Client: The target is a DUF4279 domain-containing protein from Bacillota.
Target sequence: MHTTSVMTEFSIIGELFTAEDITSQLEIAPSEFYTKGDKIKNRDIVRKESAWSISTGYEESLDINMQLNKLISVLKNKKNELLELKRSHDLFYKFFIVIKIEQNQTPAIYLDIDTISFVNDIGAELDFDLYVF
Starting binder, the first reference: MPRRRRHRRHRRFVLTLNEDGVEVEFDDGEIVSLDAPSITIEVLDVDGDIVIVIVDSDDDDRVAFRFRRDRDR

Folding the sequences together gives this model.
């Protein structure tokens, strides 16, 4: 059975940082990281930038705000660290929201004021990828 | 070489939040702006087209963007 599912990910993206530095400064272990120059699996291309990410993985849900707040709850006490890292390393912050829509179970994506405020405060983008089956 | 042979459609959009509200950039480069403290985004399948409706939660103002299937119309 295929049911609508959502994955959210917060990524720190840039050229010249180490995942160890990010991990130690935030005191948050990443779900995934890669470094500029790493070979992309099964491709003859390399990563153009480095990334450090935390992810919820896919979960069955129609509540995008709740899913996104699983990441925000981990990040909310690290706002000053995130701002300092961004300033000192010229980093880009992005939330990826990947939605797999199954059987016309379309989500209503409500973003509340607390969520919008936090995302804006750290200067992050919200990048929505929709897959409709 | 896909793992599954299910047909799917893929669309992407990016929200940028600032002091003036919400800015939405779609994958064809179109930019839509809303002066709204909170929003709802509705995703619809209309005859195989993906329709994104952005709703200002306070006054029901709506902006809709329709992603057509990859073919001439």
């Amino acid at each position: 059975m295929h049911t609508t599912s959502v994955m959210t990910e917060f990524s720190i993206i840039g050229e010249l940082f180490t995942a160890e530095d990010i991990t130690s400064q935030l005191e948050i272990a990443p779900s995934e990281f890669y470094t500029k120059g790493d070979k992309i699996k099964n491709r003859d291309i390399v990563r153009k930038e480095s990334a450090w990410s935390i992810s919820t993985g896919y979960e069955e849900s129609l509540d995008i705000n709740m899913q996104l707040n699983k990441l925000i709850s981990v990040l909310k006490n690290k706002k000053n660290e995130l701002l300092e890292l961004k300033r000192s390393h010229d980093l880009f912050y992005k939330f990826f929201i990947v939605i797999k829509i199954e059987q016309n179970q379309t989500p209503a994506i409500y973003l509340d004021i607390d969520t919008i405020s936090f995302v804006n405060d750290i200067g992050a983008e919200l990048d929505f990828d929709l897959y409709v089956f | 070489m896909p793992r599954r042979r299910r047909h799917r459609r893929h669309r992407r959009f990016v929200l940028t939040l600032n002091e003036d509200g919400v800015e939405v950039e779609f994958d064809d480069g179109e930019i839509v702006s809303l002066d709204a403290p909170s929003i709802t985004i509705e995703v619809l399948d209309v005859d195989g087209d993906i329709v994104i409706v952005i709703v200002d939660s306070d006054d029901d103002d709506r902006v809709a963007f329709r992603f057509r299937r990859d073919r001439d119309r």
Structures and binding outcomes alike are computed predictions from modelled complexes of target and binder, not measurements.

Client: Take P37K first, in a loop of the binder. Following this edit, how does the binder compare with the reference in its binding to the target?

Consultant: It is predicted to bind far better than the reference. Pro37 only grazes the target's Ile113 and Ile116, while Lys37 settles against Ile113. A likely reason is reach: lysine's long chain has a nonpolar stretch that can lie along an isoleucine, and proline is short. The edit is kept, so the reference now carries Lys37.

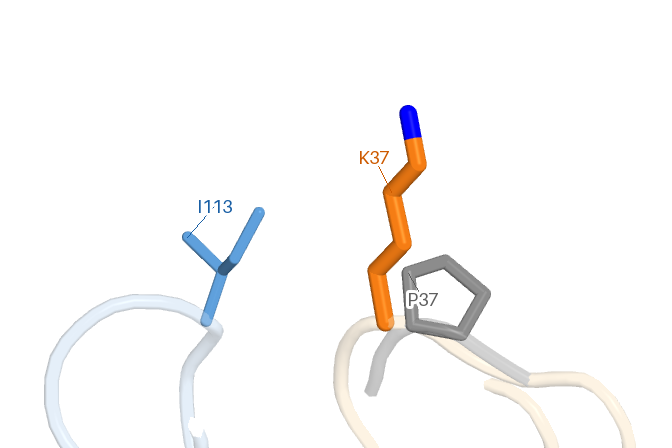
Close-up of P37K, with the old side chain in gray, the new one in orange and the target's Ile113 in blue. These views use one predicted model apiece and draw its polar contacts as dashes; the discussion ignores those that don't recur across predictions.

Client: Now R6I, in the loop near the start of the binder. Does it strengthen the binding of the binder to the target?

Consultant: No, binding is predicted to get much weaker. In the reference, the binder's Arg6 forms a salt bridge with the target's Glu102, hydrogen-bonds to His2, and packs against His2 and Phe133. Ile6 keeps no steady contact with the target at all. Isoleucine has no charge to offer Glu102, which probably accounts for much of the loss. Arg6 stays in the reference.

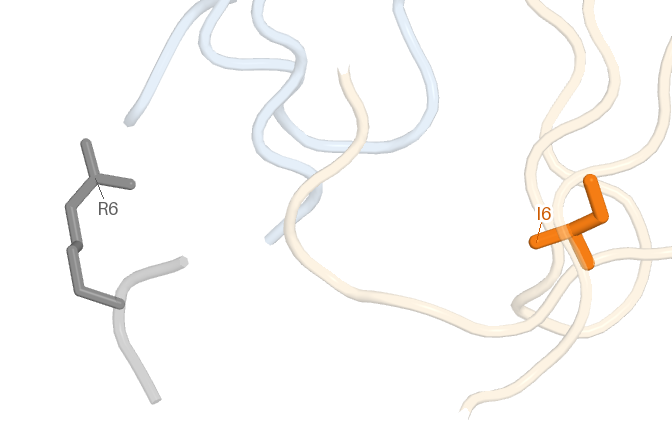
Close-up of R6I, with the old binder laid onto the new pose; no target residue is close enough to be drawn.

Client: Back to the loop position 37, with K37T. Does this variant weaken or strengthen the association of the binder with the target?

Consultant: The prediction is that it weakens it. Thr37 still rests against the target's Ile113, as Lys37 does, so the loss isn't a matter of that contact vanishing. Threonine is much shorter, though, and probably covers less of the isoleucine. Elsewhere, the binder's Arg6 also loses its hydrogen bond to the target's His2. The reference keeps Lys37.

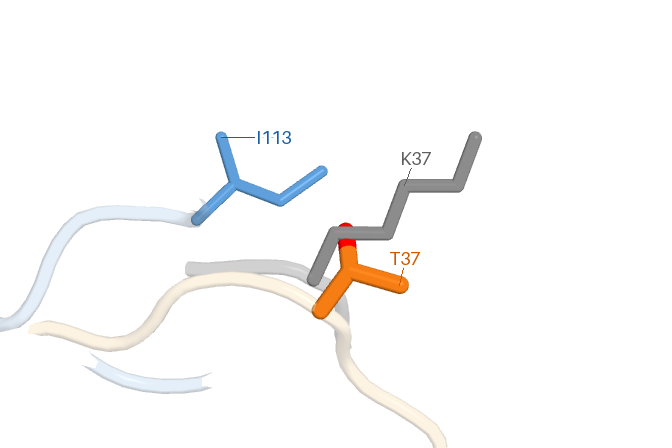
Close-up of K37T beside the target's Ile113.

Client: Next is F13T, in the binder's first strand. For this variant, indicate the direction of any change in binding to the target.

Consultant: Steeply downward: binding is predicted to deteriorate by a wide margin. Phe13 pairs backbone to backbone with the target's Phe128, and its ring packs on Phe128 and Leu130. With Thr13 the model no longer settles on a trustworthy placement, so there are no new contacts to read. The likely problem is the loss of a large aromatic side chain from a greasy patch, since threonine is small and partly polar. Phe13 remains.

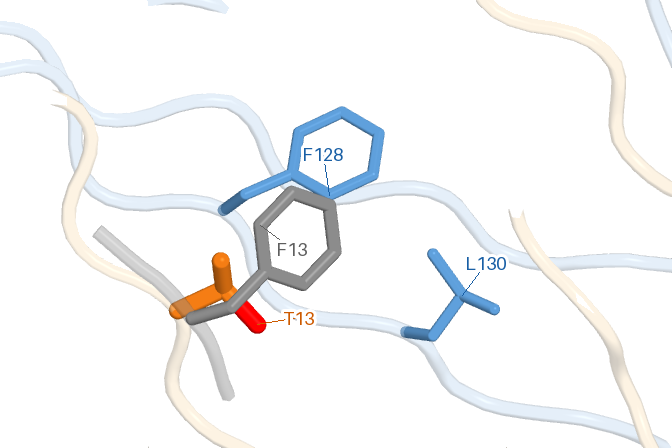
Close-up of F13T with the target's Phe128 and Leu130.

Client: Consider a double edit, V14T/I52T, with one change in the first strand and one in the fifth. Following it, how does the binder compare with the reference?

Consultant: It is predicted to bind far worse than the reference. Val14 packs against the target's Glu125 and Asp127, while Ile52 makes only slight contact with Leu130. With both threonines in place, the modelled pose is too uncertain to show what replaces those contacts. Each edit swaps a nonpolar side chain for a more polar one, which may be the trouble, but this design can't say which of the two matters. Neither is kept.

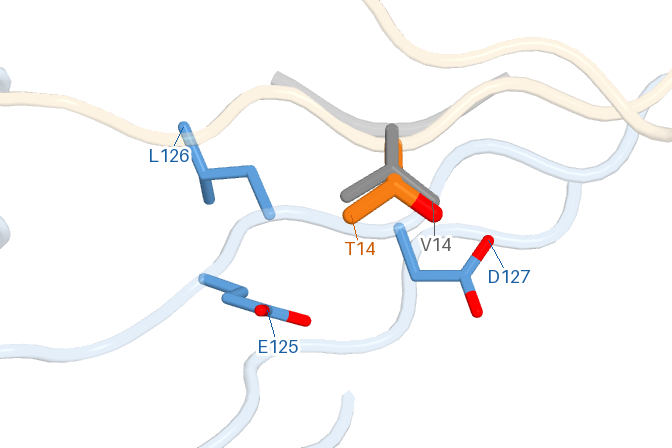
Close-up of V14T with the target's Glu125, Leu126 and Asp127.

Client: What about position 14 alone, as V14R? Does it strengthen the binding of the binder to the target?

Consultant: No, binding is predicted to stay about the same. Arg14 still packs on the target's Glu125 and Asp127 and now forms salt bridges with both, which suits their negative charge. But it also sits near the target's Lys94, a like charge. Meanwhile the binder's Arg12 gives up its salt bridge with Asp127, and His10 its hydrogen bond to Asp129. The new attractions are probably offset by those losses. The reference keeps Val14.

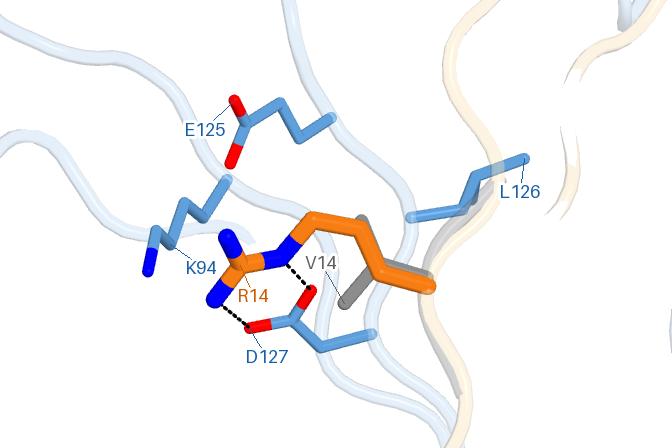
Close-up of V14R with the target's Lys94, Glu125, Leu126 and Asp127.

Client: Then H10G, also in the first strand. Does this variant weaken or strengthen the association of the binder with the target?

Consultant: It is predicted to weaken it greatly. His10 hydrogen-bonds to the target's Asp129 and Tyr131 and packs on the Tyr131 ring. With Gly10 the model gives no dependable pose. Glycine has no side chain to fill that space, so the packing on Tyr131 has nothing to replace it, a plausible cause of the drop. His10 stays.

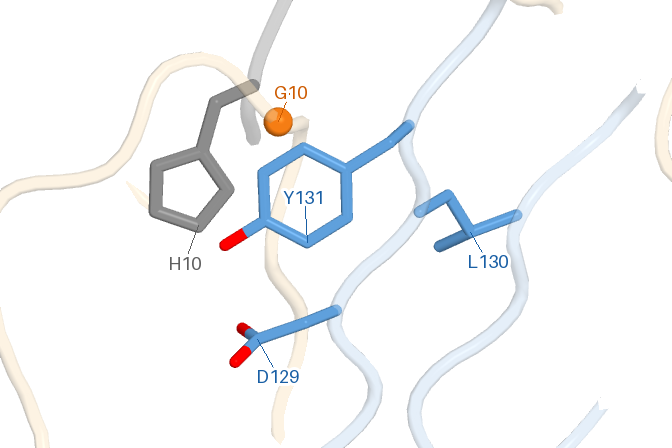
Close-up of H10G with the target's Asp129, Leu130 and Tyr131.

Client: Move to the far end of that strand, with L17H. For this variant, indicate the direction of any change in binding to the target.

Consultant: Downward: binding is predicted to deteriorate. Leu17 packs on the target's Ile116, Val119 and Asn120. His17 keeps its contacts with Ile116 and Asn120 but loses Val119. Histidine is more polar than leucine, so it is probably a poorer neighbor for the isoleucine and valine here. Leu17 is retained.

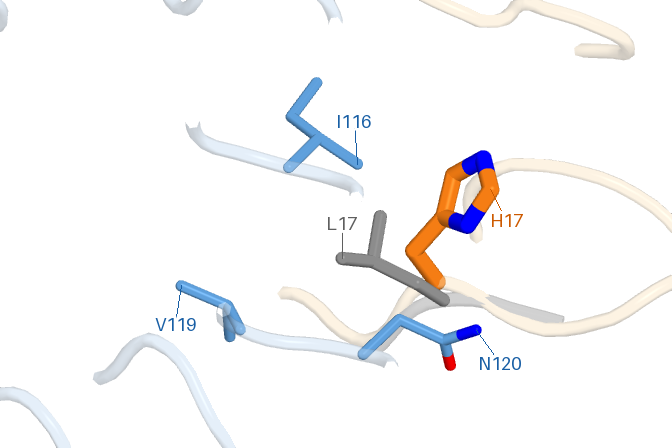
Close-up of L17H with the target's Ile116, Val119 and Asn120.

Client: Now R8V, in the loop just before the first strand. Following this edit, how does the binder compare with the reference in its binding to the target?

Consultant: The prediction is that it binds better than the reference. Arg8 makes only glancing contact with the target's Val132 and Phe133. Val8 packs firmly on Tyr131 and Phe133, and the binder's His10 adds packing on Asp129. A compact nonpolar side chain probably suits these two aromatic residues better than a charged one with no partner there. The edit is kept, so the reference now has Lys37 and Val8.

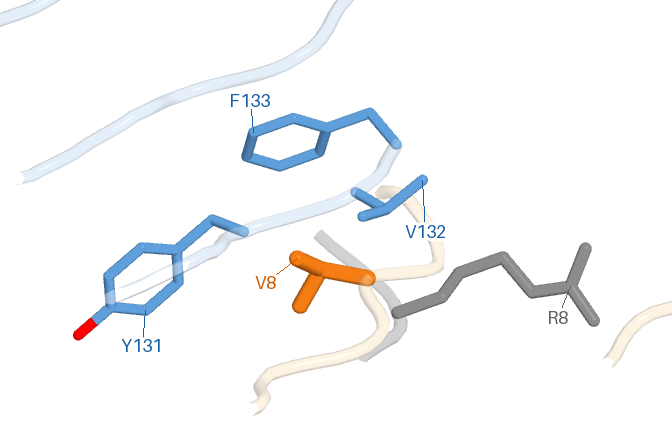
Close-up of R8V with the target's Tyr131, Val132 and Phe133.

Client: Another pair, R11Y/E25R, in the first and second strands. Does it strengthen the binding of the binder to the target?

Consultant: Yes, it is predicted to strengthen binding. Arg11 pairs through its backbone with the target's Leu130; Tyr11 keeps that pairing and adds packing on Val132. Glu25 has no steady contact with the target, whereas Arg25 lightly touches Glu125, an opposite charge. The binder's His10 loses its packing on Asp129. The tyrosine's new nonpolar contact may well help, but the edits come together and the gain can't be assigned to either. Both are carried forward.

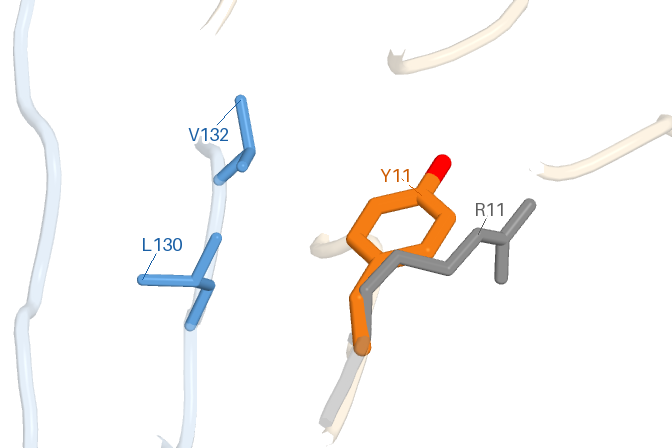
Close-up of R11Y with the target's Leu130 and Val132.

Client: Turn to the fourth strand, with I41T. Does this variant weaken or strengthen the association of the binder with the target?

Consultant: It is predicted to weaken it severely. Ile41 pairs backbone to backbone with the target's Ile109, and its side chain packs on Ile109 and Phe128. With Thr41 the model doesn't arrive at a reliable pose. Threonine is smaller and more polar, so it probably fills this nonpolar spot poorly. Ile41 stays in the reference.

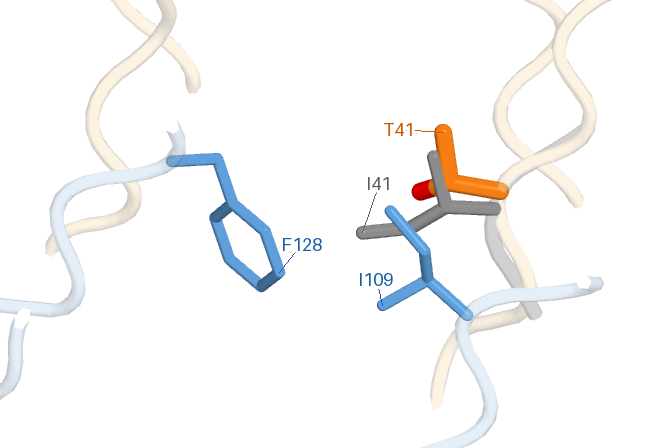
Close-up of I41T with the target's Ile109 and Phe128.

Client: Its neighbor, then: T40I. For this variant, indicate the direction of any change in binding to the target.

Consultant: No clear direction: binding is predicted to be about the same. Thr40 only brushes the target's Ile109 and Tyr110, while Ile40 packs properly on Tyr110. That looks like a gain on paper, and the contacts don't explain why it brings no benefit. The reference keeps Thr40.

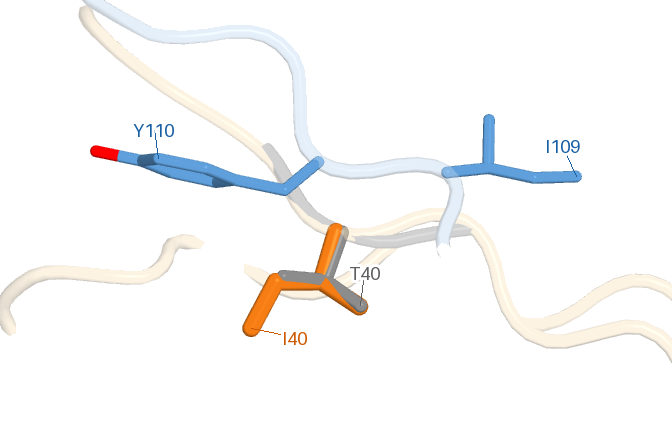
Close-up of T40I with the target's Ile109 and Tyr110.

Client: Next, E19D, in the loop after the first strand. Following this edit, how does the binder compare with the reference?

Consultant: It is predicted to bind comparably. Glu19 lightly touches the target's Asn120, and Asp19 does the same. The two side chains carry the same charge and differ little in length, so a small effect is unsurprising at a contact this slight. Glu19 is left in place.

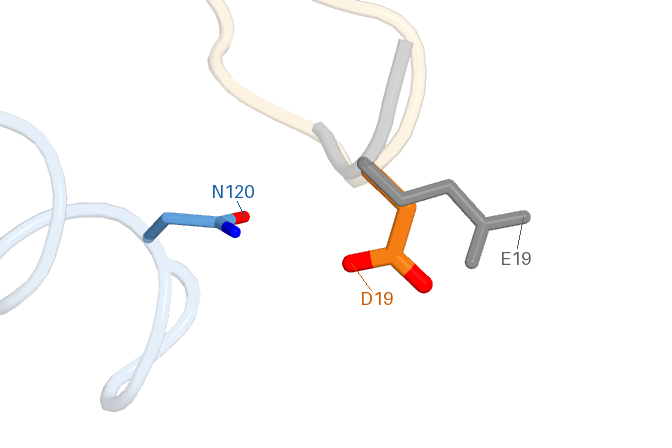
Close-up of E19D beside the target's Asn120.

Client: Position 14 again, this time V14I. Does it strengthen the binding of the binder to the target?

Consultant: No, binding is predicted to stay about the same. Val14 and Ile14 both pack on the target's Glu125 and Asp127. Isoleucine is nonpolar like valine and only slightly larger, which probably explains why so little changes. Val14 stays.

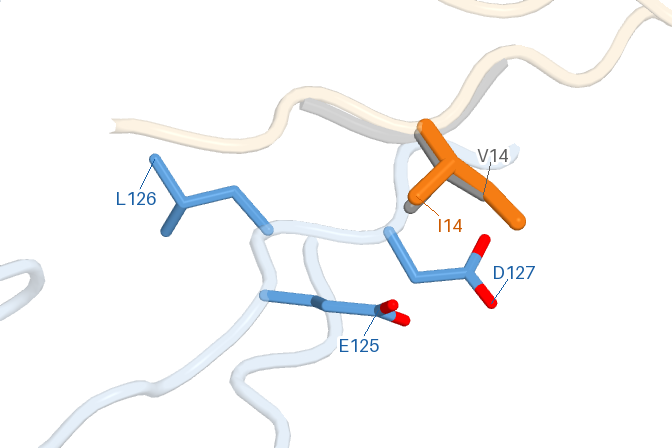
Close-up of V14I with the target's Glu125, Leu126 and Asp127.

Client: And position 17 again, as L17P. Does this variant weaken or strengthen the association of the binder with the target?

Consultant: It is predicted to strengthen it. Pro17 packs on the same three target residues as Leu17: Ile116, Val119 and Asn120. Around it, the binder's Val22 gains packing on Ile116, while Leu15 loses its packing on Phe128. One contact gained for one lost doesn't clearly explain the improvement. What can be said is that proline, like leucine, is nonpolar and keeps this patch covered. The edit is kept, and the reference now has Pro17.

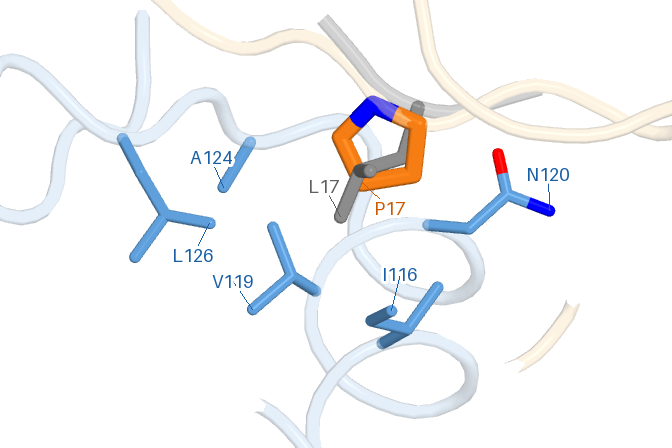
Close-up of L17P with the target's Ile116, Val119, Asn120, Ala124 and Leu126.

Client: Now K37R, in the loop. For this variant, indicate the direction of any change in binding to the target.

Consultant: No directional change is predicted. Lys37 packs on the target's Ile113, and so does Arg37. Both side chains are long and positively charged, so they can probably do much the same job here. The reference keeps Lys37.

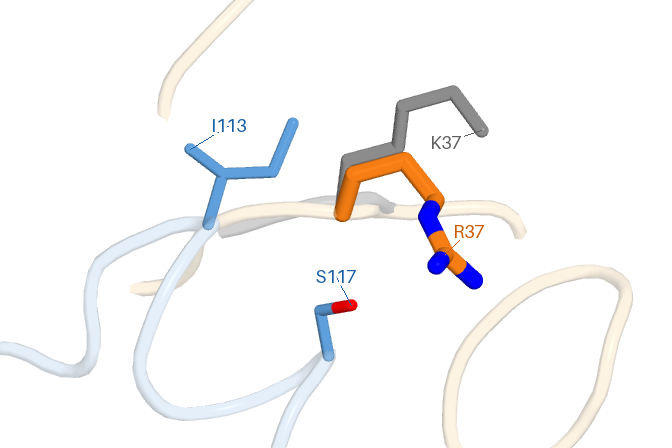
Close-up of K37R with the target's Ile113 and Ser117.

Client: Which design stands as the best overall?

Consultant: The one carrying P37K, R8V, R11Y/E25R and L17P. It is predicted to bind far better than the starting binder, and its modelled interface is confident.
Best design: MPRRRRHVRHYRFVLTPNEDGVEVRFDDGEIVSLDAKSITIEVLDVDGDIVIVIVDSDDDDRVAFRFRRDRDR

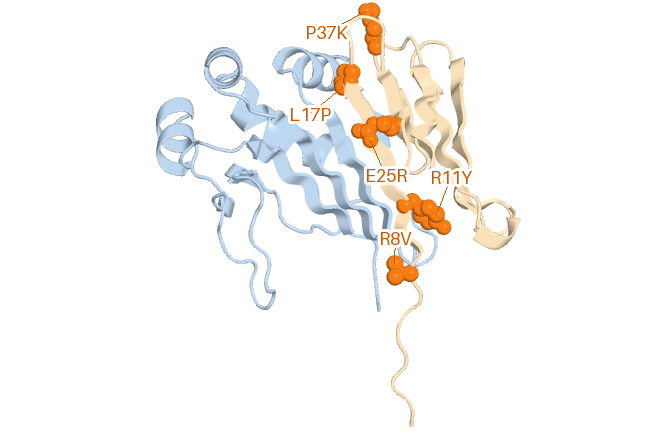
The whole final complex, with the target in pale blue, the binder in pale orange and the side chains that differ from the start as orange spheres.

Client: What does this target want from a binder?

Consultant: The predictions favor a strand that pairs with the target's own edge. In the final model, binder residues 9, 11, 13 and 15 pair through their backbones with target residues 132, 130, 128 and 126, and binder residues 39 and 41 pair with 111 and 109.

Within that frame, large nonpolar side chains matter most at two tested places. Keep Phe13 over the target's Phe128 and Leu130, and Ile41 over Ile109 and Phe128; threonine at either is predicted to be very costly. Position 17 also wants a nonpolar side chain against Ile116 and Val119: proline is favored over leucine, and histidine is worse than leucine. At position 8, valine is favored over arginine beside Tyr131 and Phe133.

Polar and charged groups help where they have partners. Arg6 answers Glu102 and also packs on His2 and Phe133, so a plain nonpolar replacement is best avoided. His10 serves Asp129 and Tyr131, and glycine there is predicted to fail. At position 37, use a long, positively charged side chain against Ile113: lysine and arginine look equivalent, threonine is weaker, and the original proline is far weaker than lysine.

Some advice must stay tentative. Tyr11 and Arg25 were favored only as a pair. Position 14 accepts valine, isoleucine or arginine about equally; threonine there appeared only alongside I52T, in a design predicted to be far worse, so the blame is unassigned. Positions 19 and 40 tolerated the single change tried at each, which makes them less pressing places to look for gains.